Side-chain edits to a nanobody designed against a Planctomycetia carrier domain

The target was a carrier domain-containing protein from Planctomycetia, and the sequence used may be only one domain of it. The site was a largely helical surface bordered by loops, with nonpolar side chains lying among charged ones. The binder was a 121-residue nanobody (VHH).

Target sequence: MRTTDELLEALGNVVRQTFPDRDFPDSVDLDTRAFGDLGLASIDLVVLAERLDAHFGRRLPFGVFLKGLRDRGAEDLSLGDLVAFLQQHAG

Starting nanobody sequence: EVQLVESGGGLVQAGGFLRLSCELRGSTFSRNIMAWFRQAPGKEREFVAGMDWEGNTSEFVKGRFTISRDNAKSTVYLQMSSLKPEDTAIYFCARAEGDGNKLSWGFDFYWGRGTQVTVSS

The two are predicted to dock like this:
Amino acid sequence: MRTTDELLEALGNVVRQTFPDRDFPDSVDLDTRAFGDLGLASIDLVVLAERLDAHFGRRLPFGVFLKGLRDRGAEDLSLGDLVAFLQQHAG
Amino acid sequence: EVQLVESGGGLVQAGGFLRLSCELRGSTFSRNIMAWFRQAPGKEREFVAGMDWEGNTSEFVKGRFTISRDNAKSTVYLQMSSLKPEDTAIYFCARAEGDGNKLSWGFDFYWGRGTQVTVSS
């Protein structure tokens, strides 16, 4: 089982590797927002999802995850949201 | 009724170029993410390029494949250049419904029938 810190580090690395031309903060935390802080667009989440599937070697249910956030009224997601999702489905 | 009408595939020599087209009928780009995926024999389908309703793009084959759109024709294009034999695949146009919320689409893509691209050496 991976810890929250291990998943956050992996997620940060995958984000930087996926978008190498972008200027991301040197460090991120669980409160870092994908759209508001990292400047990602909706299409970037499609790309990130495919890269995370490849990283963890399995298809992750991102559609259900994002729809769940949307149904609860969210307009952004945090890296903490992603880490919790990964703990549930990739570990 | 939403429909995707793909065209532009074919046989081309390495180093060549093609432009794929996908016309979206029954909806508008201002409400949809449009994307191209490809699937080579024996491989999983993979993302190639996409564009969201705000016009942001993401392109996996950087420097060689470019996505663009013509709003008047409700058509998205994939301009493919410097083609290599490993680009040989069925290319699928895909659409996901949006409503202005960046999380709205939920990854429920509607898929086109695909168009074959074959790159000979």

Residues are numbered sequentially along each chain, not by an antibody scheme. All structures and binding effects described here were predicted by computation, and none was measured.

At the start, the nanobody's CDR2 sat over target A41, S42 and I43, while CDR3 spread across a nonpolar patch including target L45, V46, F62 and L66. The framework reached target V47 and E50. Each trial edited the current lead, initially the starting design, and was compared with it.

Trial 1 made the edit S58A in CDR2, where the serine rested against target I43. Predicted affinity was essentially unchanged, and the edit was not kept. Alanine preserved that contact, suggesting that the hydroxyl contributed little here. Elsewhere, a salt bridge from binder E44 to target R59 and a hydrogen bond from binder N101 to the target A74 backbone disappeared.

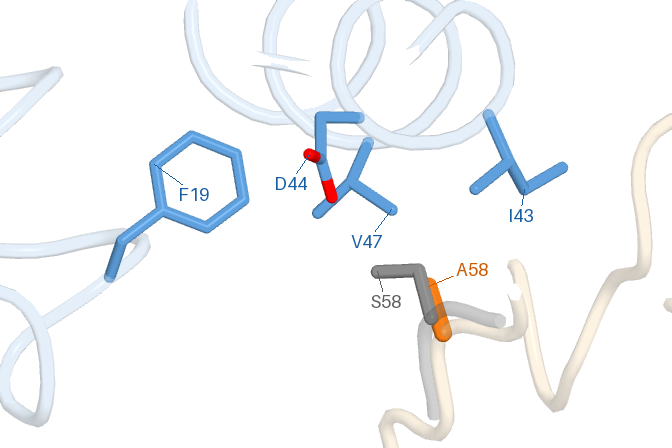
S58A is shown near target F19, I43, D44 and V47, with the old side chain gray, the new one orange and target residues blue. Throughout, dashed lines are the polar contacts of just the one model drawn; the text counts only contacts that most of the models share.

Trial 2 introduced L103D in CDR3, replacing a leucine that lay against target F35, A74, E75 and D76. The edit was predicted to weaken binding and was discarded. The aspartate held no stable contact, and the nanobody shifted on the target. A carboxylate probably suited neither the aromatic ring nor the acidic residues that had surrounded the leucine.

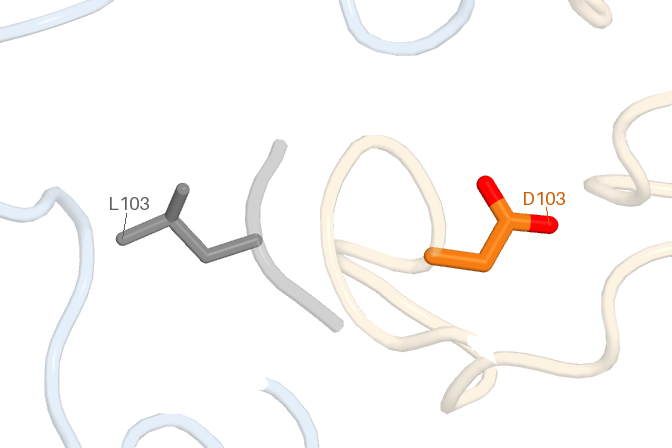
L103D is shown with the old binder laid onto the new pose, with no target residue close enough to draw.

In trial 3, N101G removed a CDR3 side chain that touched target R70 and hydrogen-bonded to the target A74 backbone. The predicted effect was neutral, and the lead stayed as it was. Glycine made no lasting contact, so the asparagine's interactions appeared dispensable.

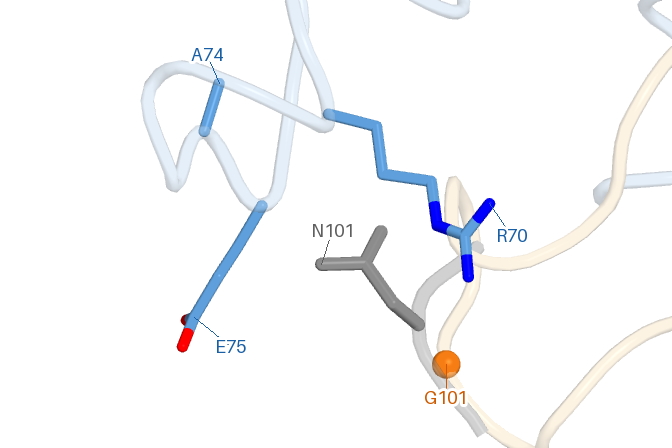
N101G is shown with target R70, A74 and E75.

Trial 4 tested D52E, lengthening a CDR2 aspartate that contacted target I43. Predicted affinity decreased, and the edit was dropped. The glutamate touched target S42 and I43 and hydrogen-bonded to the backbone of both, while the bridge from binder E44 to target R59 was lost. The new bonds may have required a less favorable fit of the longer side chain.

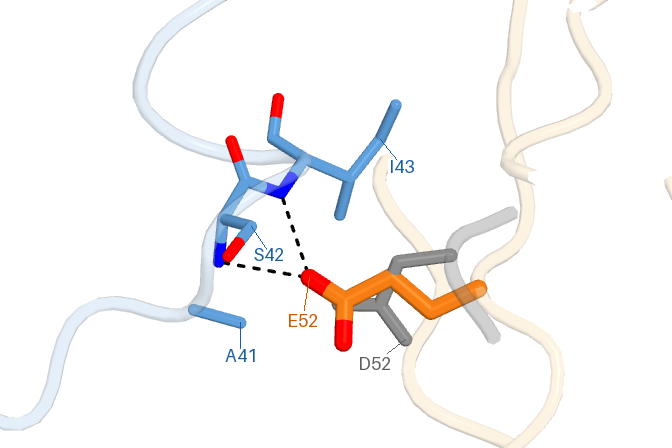
D52E is shown with target A41, S42 and I43.

Trial 5 placed G50V in CDR2, at a glycine that only grazed target I43. The predicted effect was negative, so glycine was retained. Valine did settle against target I43, but binder F47 and S58 lost their contacts with that residue. The added bulk probably displaced neighbors that already covered the isoleucine.

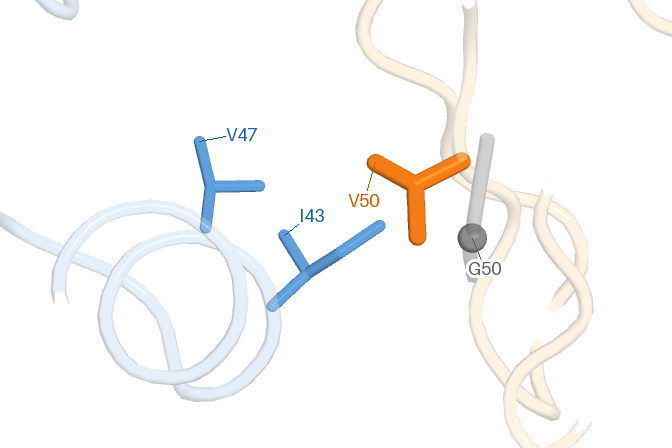
G50V is shown with target I43 and V47.

Trial 6 made G50P at the same glycine on the fringe of target I43. This was predicted to weaken binding, and it was not adopted. No reliable pose emerged, leaving the contacts unknown. Proline adds bulk and restricts the backbone, and together with valine it suggested that the position had little room for a side chain.

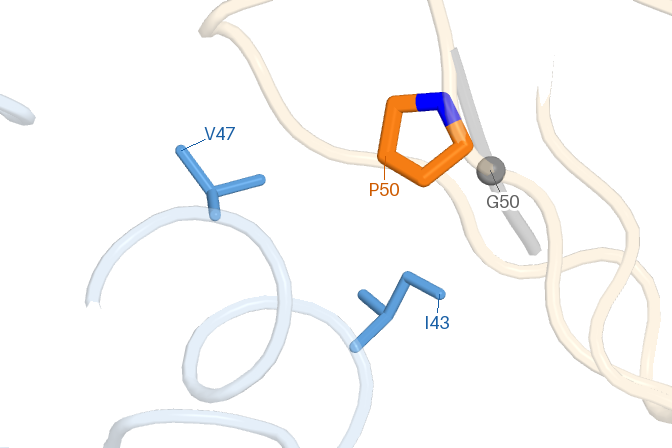
G50P is shown with target I43 and V47.

In trial 7, T57I replaced a CDR2 threonine in faint contact with target I43 and D44. Predicted affinity held about steady, and the lead was unchanged. Isoleucine merely brushed target I43, so the position seemed too peripheral for a more nonpolar side chain to matter.

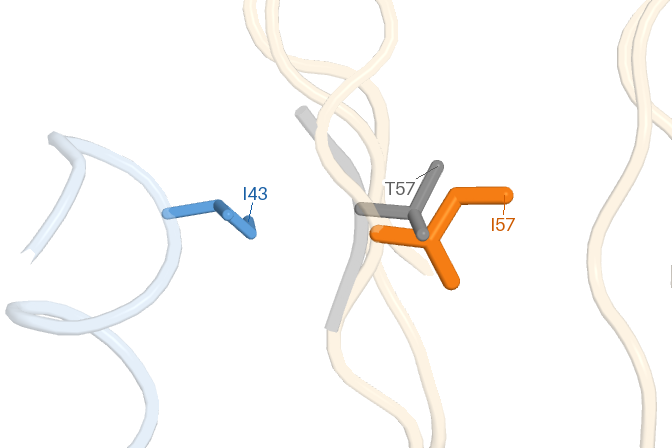
T57I is shown with target I43.

Trial 8 applied W105L to a CDR3 tryptophan that covered target S42, L45, V46 and L66. Little change in binding was predicted, and the tryptophan stayed. Leucine reached only target S42 and L45. However, binder I33 met target I43, binder F37 met target E50, and binder D52 bonded to the target I43 backbone. These gains may have offset the smaller footprint and several losses elsewhere.

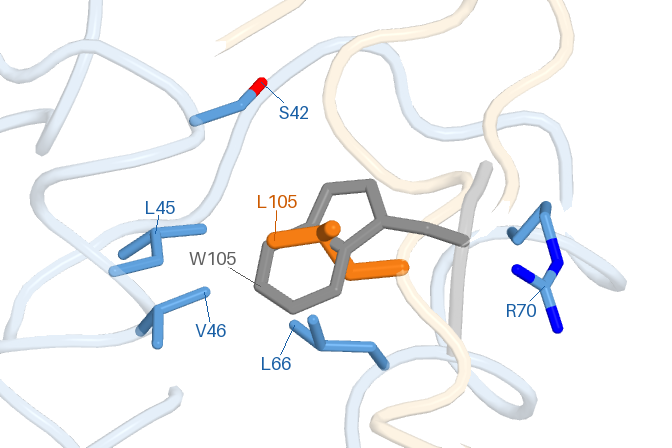
W105L is shown with target S42, L45, V46, L66 and R70.

Trial 9 tested N101R, at the CDR3 asparagine that touched target R70 and bonded to the target A74 backbone. The edit was predicted to strengthen binding, and this design became the current lead. Arginine itself had no persistent target contact. A salt bridge formed between binder D108 and target K67, while one between binder D99 and target R70 was lost. The loop may have settled differently, but the contacts did not clearly explain the gain.

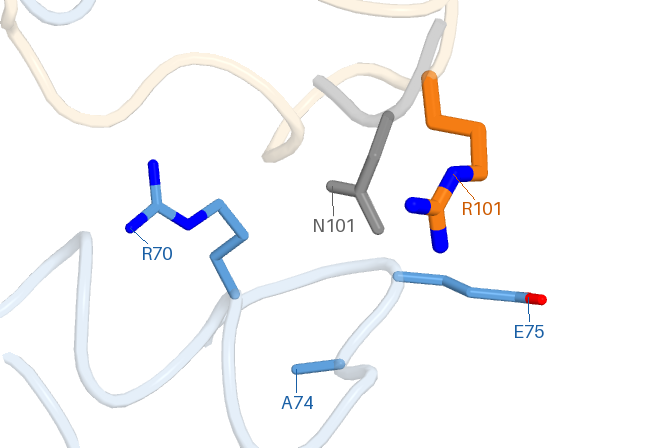
N101R is shown with target R70, A74 and E75.

Trial 10 made D52E in the N101R lead, where the aspartate still contacted target I43. The predicted effect was negative, and the lead stood. Glutamate again bonded to the backbone of target S42 and I43, but binder N56 lost target A41 and the new bridge to target K67 broke. The extra length appeared to disturb the surrounding fit.

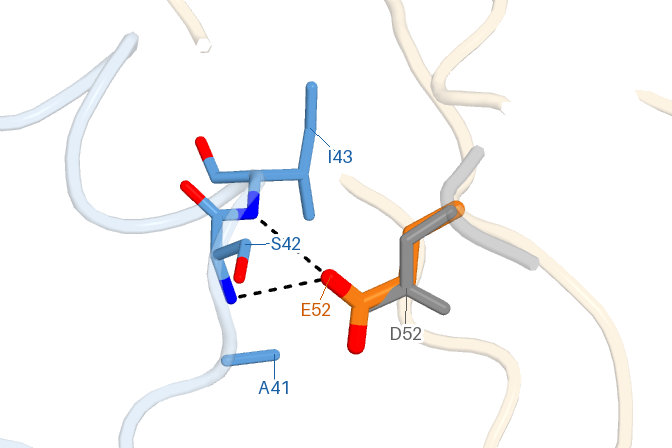
D52E is shown in the N101R background with target A41, S42 and I43.

In trial 11, S104G removed a CDR3 side chain that barely reached target R70. Predicted affinity increased, making N101R+S104G the current lead. Glycine remained just as marginal a contact, but the backbones of its neighbors, binder L103 and W105, now hydrogen-bonded to target R70. The bridge to target K67 was lost. Glycine's conformational freedom probably let the loop turn its backbone toward the arginine.

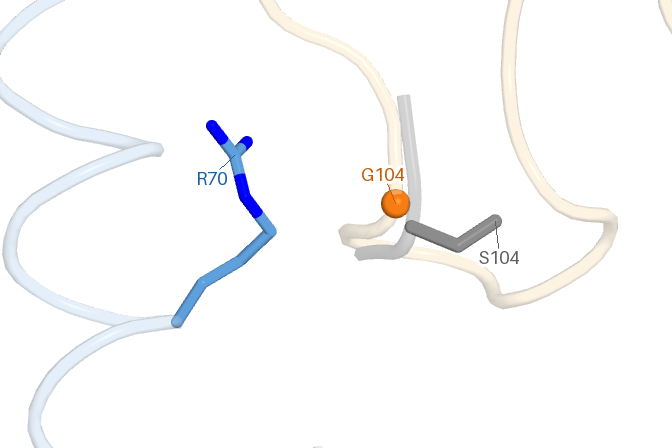
S104G is shown with target R70.

Trial 12 introduced F107Y in CDR3, where the phenylalanine nestled among target L45, V46, A49, F62, G63 and L66. Binding was predicted to weaken, and the edit was set aside. Tyrosine gained a hydrogen bond to target E50 but lost target L45. Binder L103 also lost its bond to target R70, and binder R45 came near the like-charged target R59. Accommodating the hydroxyl probably moved the ring from its preferred seat.

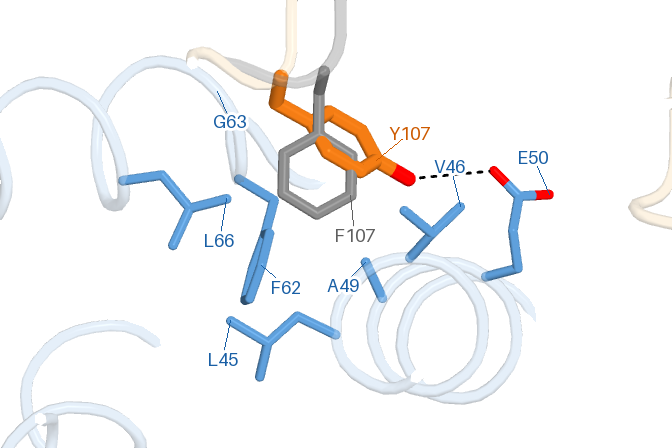
F107Y is shown with target L45, V46, A49, E50, F62, G63 and L66.

Trial 13 tried F107L, replacing the same ring in its nonpolar pocket. Predicted affinity decreased, so phenylalanine was kept. Leucine retained target V46, F62 and L66 but no longer reached target L45, A49 or G63. Nonpolar character alone seemed insufficient without the breadth of the ring.

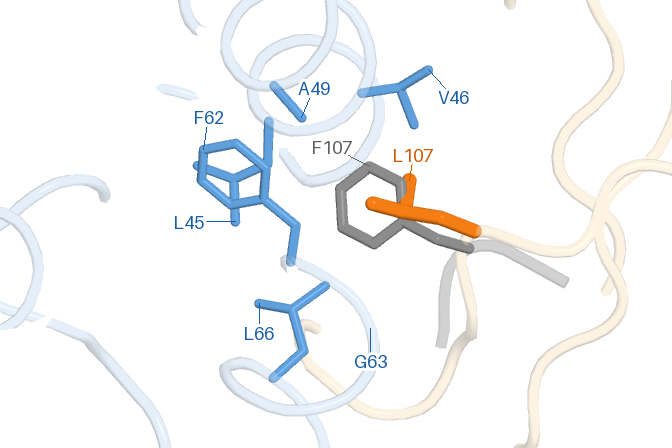
F107L is shown with target L45, V46, A49, F62, G63 and L66.

In trial 14, K102R changed a CDR3 lysine that leaned on target F35 and bonded through its backbone to target S42. The predicted effect was negligible, and the edit was not carried forward. Arginine reproduced both interactions, as might be expected when one depends on the main chain and the other can be supplied by either long side chain.

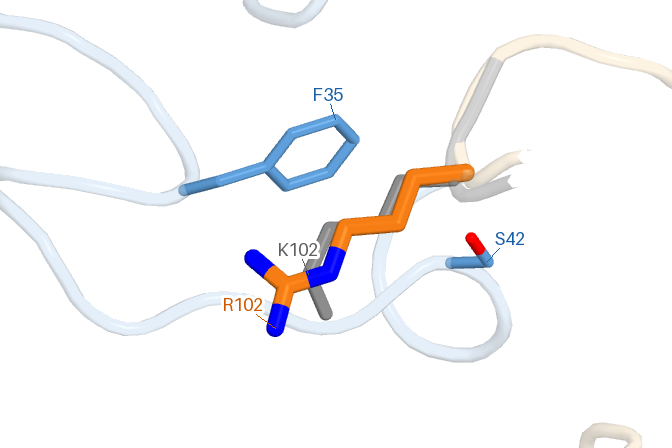
K102R is shown with target F35 and S42.

Trial 15 made D52A in CDR2. In the current lead, this aspartate both touched target I43 and hydrogen-bonded to its backbone. Predicted affinity decreased sharply, and the edit was rejected. Alanine only skimmed target S42. Binder S58 lost target I43, binder F47 lost its side-chain contact with target E50, and binder K102 lost its bond to target S42. The carboxylate therefore seemed to hold a wider area in place.

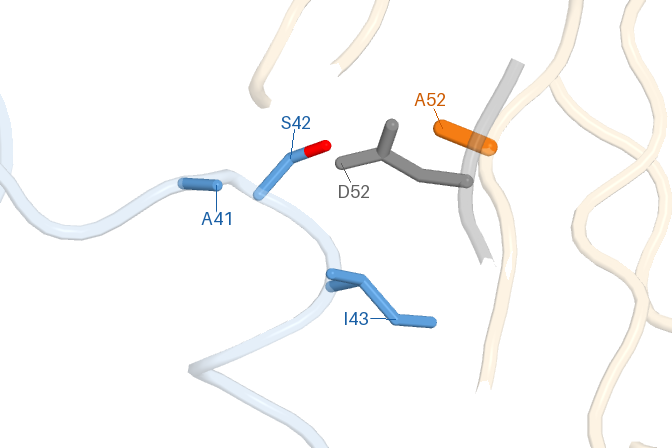
D52A is shown with target A41, S42 and I43.

Trial 16 tested D52V at that aspartate, with its bond to the target I43 backbone. The predicted effect was strongly negative, and the lead was unchanged. The complex could not be modelled with confidence, so no contacts could be assigned. Valine is close to aspartate in size but cannot accept a side-chain hydrogen bond, which suggested that filling the space was not enough.

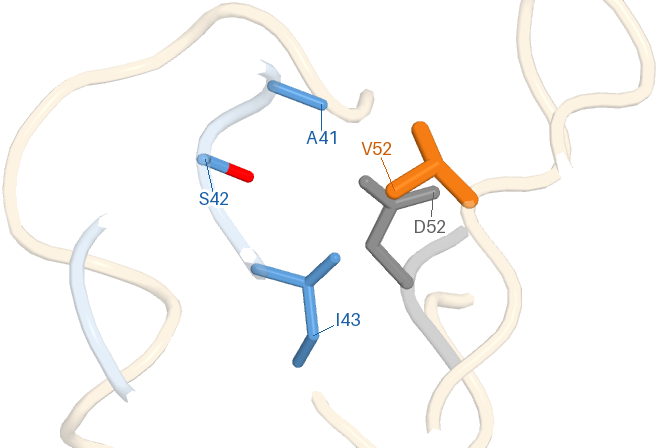
D52V is shown with target A41, S42 and I43.

Trial 17 applied D52E to the N101R+S104G lead, replacing the same partner of target I43. The edit was predicted to weaken binding and was not kept. Glutamate bonded to the target S42 backbone instead, while binder W105 lost target L45 and L66 and binder L103 lost its bond to target R70. Keeping the carboxylate apparently limited the damage relative to alanine or valine, but its reach also mattered.

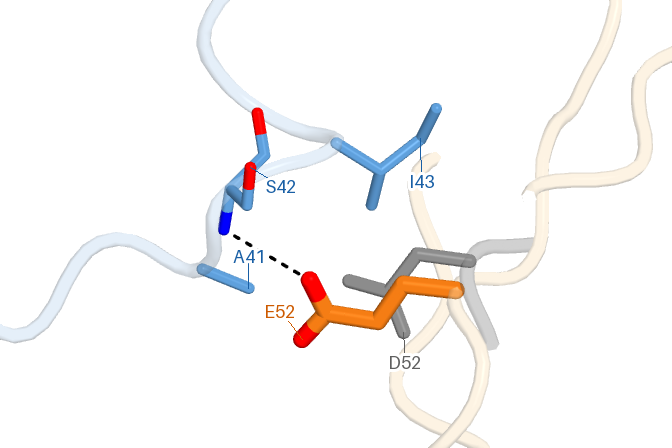
D52E is shown in the N101R+S104G background with target A41, S42 and I43.

In trial 18, S58V replaced the CDR2 serine, which by then touched target I43 and hydrogen-bonded to target D44. The predicted effect was positive, and the edit joined the current lead. Valine gave up the hydrogen bond but contacted target I43, D44 and V47. Binder I33 also met target S42 and V46, and binder W105 bonded to target S42. Since alanine had been neutral earlier, the gain probably came from a nonpolar side chain large enough to reach target V47.

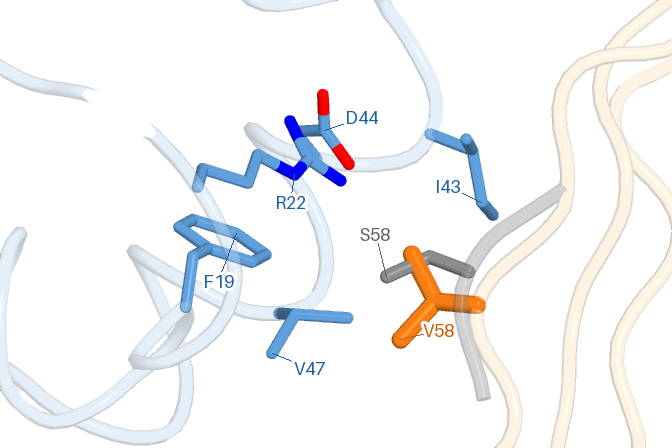
S58V is shown with target F19, R22, I43, D44 and V47.

Trial 19 made F107Y in this lead, where the phenylalanine lay against target L45, A49, F62, G63 and L66. Predicted affinity decreased, and the edit was dropped. Tyrosine again bonded to target E50 but kept only target A49 and F62 from the pocket, and binder F47 lost its backbone bond to target E50. The polar contact seemingly did not repay the lost nonpolar ones.

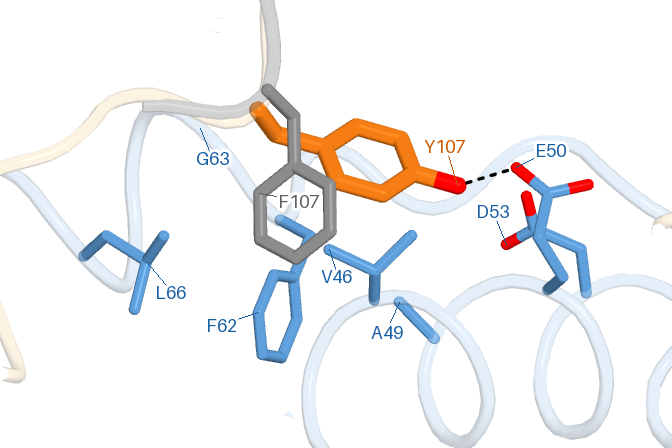
F107Y is shown with target V46, A49, E50, D53, F62, G63 and L66.

The best design overall was S58V+N101R+S104G. It was predicted to bind much more strongly than the starting nanobody, although its interface was modelled with only moderate confidence.

Final nanobody sequence: EVQLVESGGGLVQAGGFLRLSCELRGSTFSRNIMAWFRQAPGKEREFVAGMDWEGNTVEFVKGRFTISRDNAKSTVYLQMSSLKPEDTAIYFCARAEGDGRKLGWGFDFYWGRGTQVTVSS

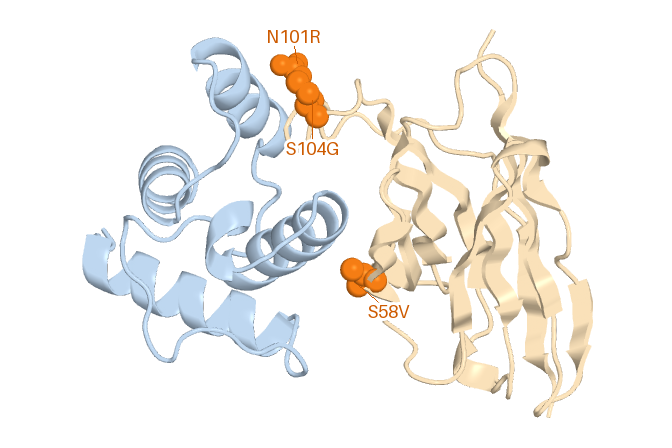
The final complex is shown with the target pale blue, the binder pale orange and side chains that differ from the start as orange spheres.

For this target, the predictions favored a short carboxylate aimed at the backbone of target I43, supplied by binder D52, with nonpolar cover around it. Valine at binder 58 extended that cover to target V47, while binder 50 was best left as glycine. In CDR3, they favored phenylalanine at binder 107 in the pocket around target F62 and L66, leucine at binder 103 beside target F35, and glycine at binder 104, which appeared to let the loop backbone engage target R70. Arginine was preferred at binder 101 for unclear reasons, since it ended up near the like-charged target R70. Binder 57, 102 and 105 tolerated the substitutions tried.

The predictions argued against lengthening or removing the carboxylate at binder 52, crowding binder 50, placing an acid at binder 103, and shrinking or hydroxylating the ring at binder 107. New hydrogen bonds, as made by glutamate and tyrosine, were not favored when they came at the expense of the existing fit.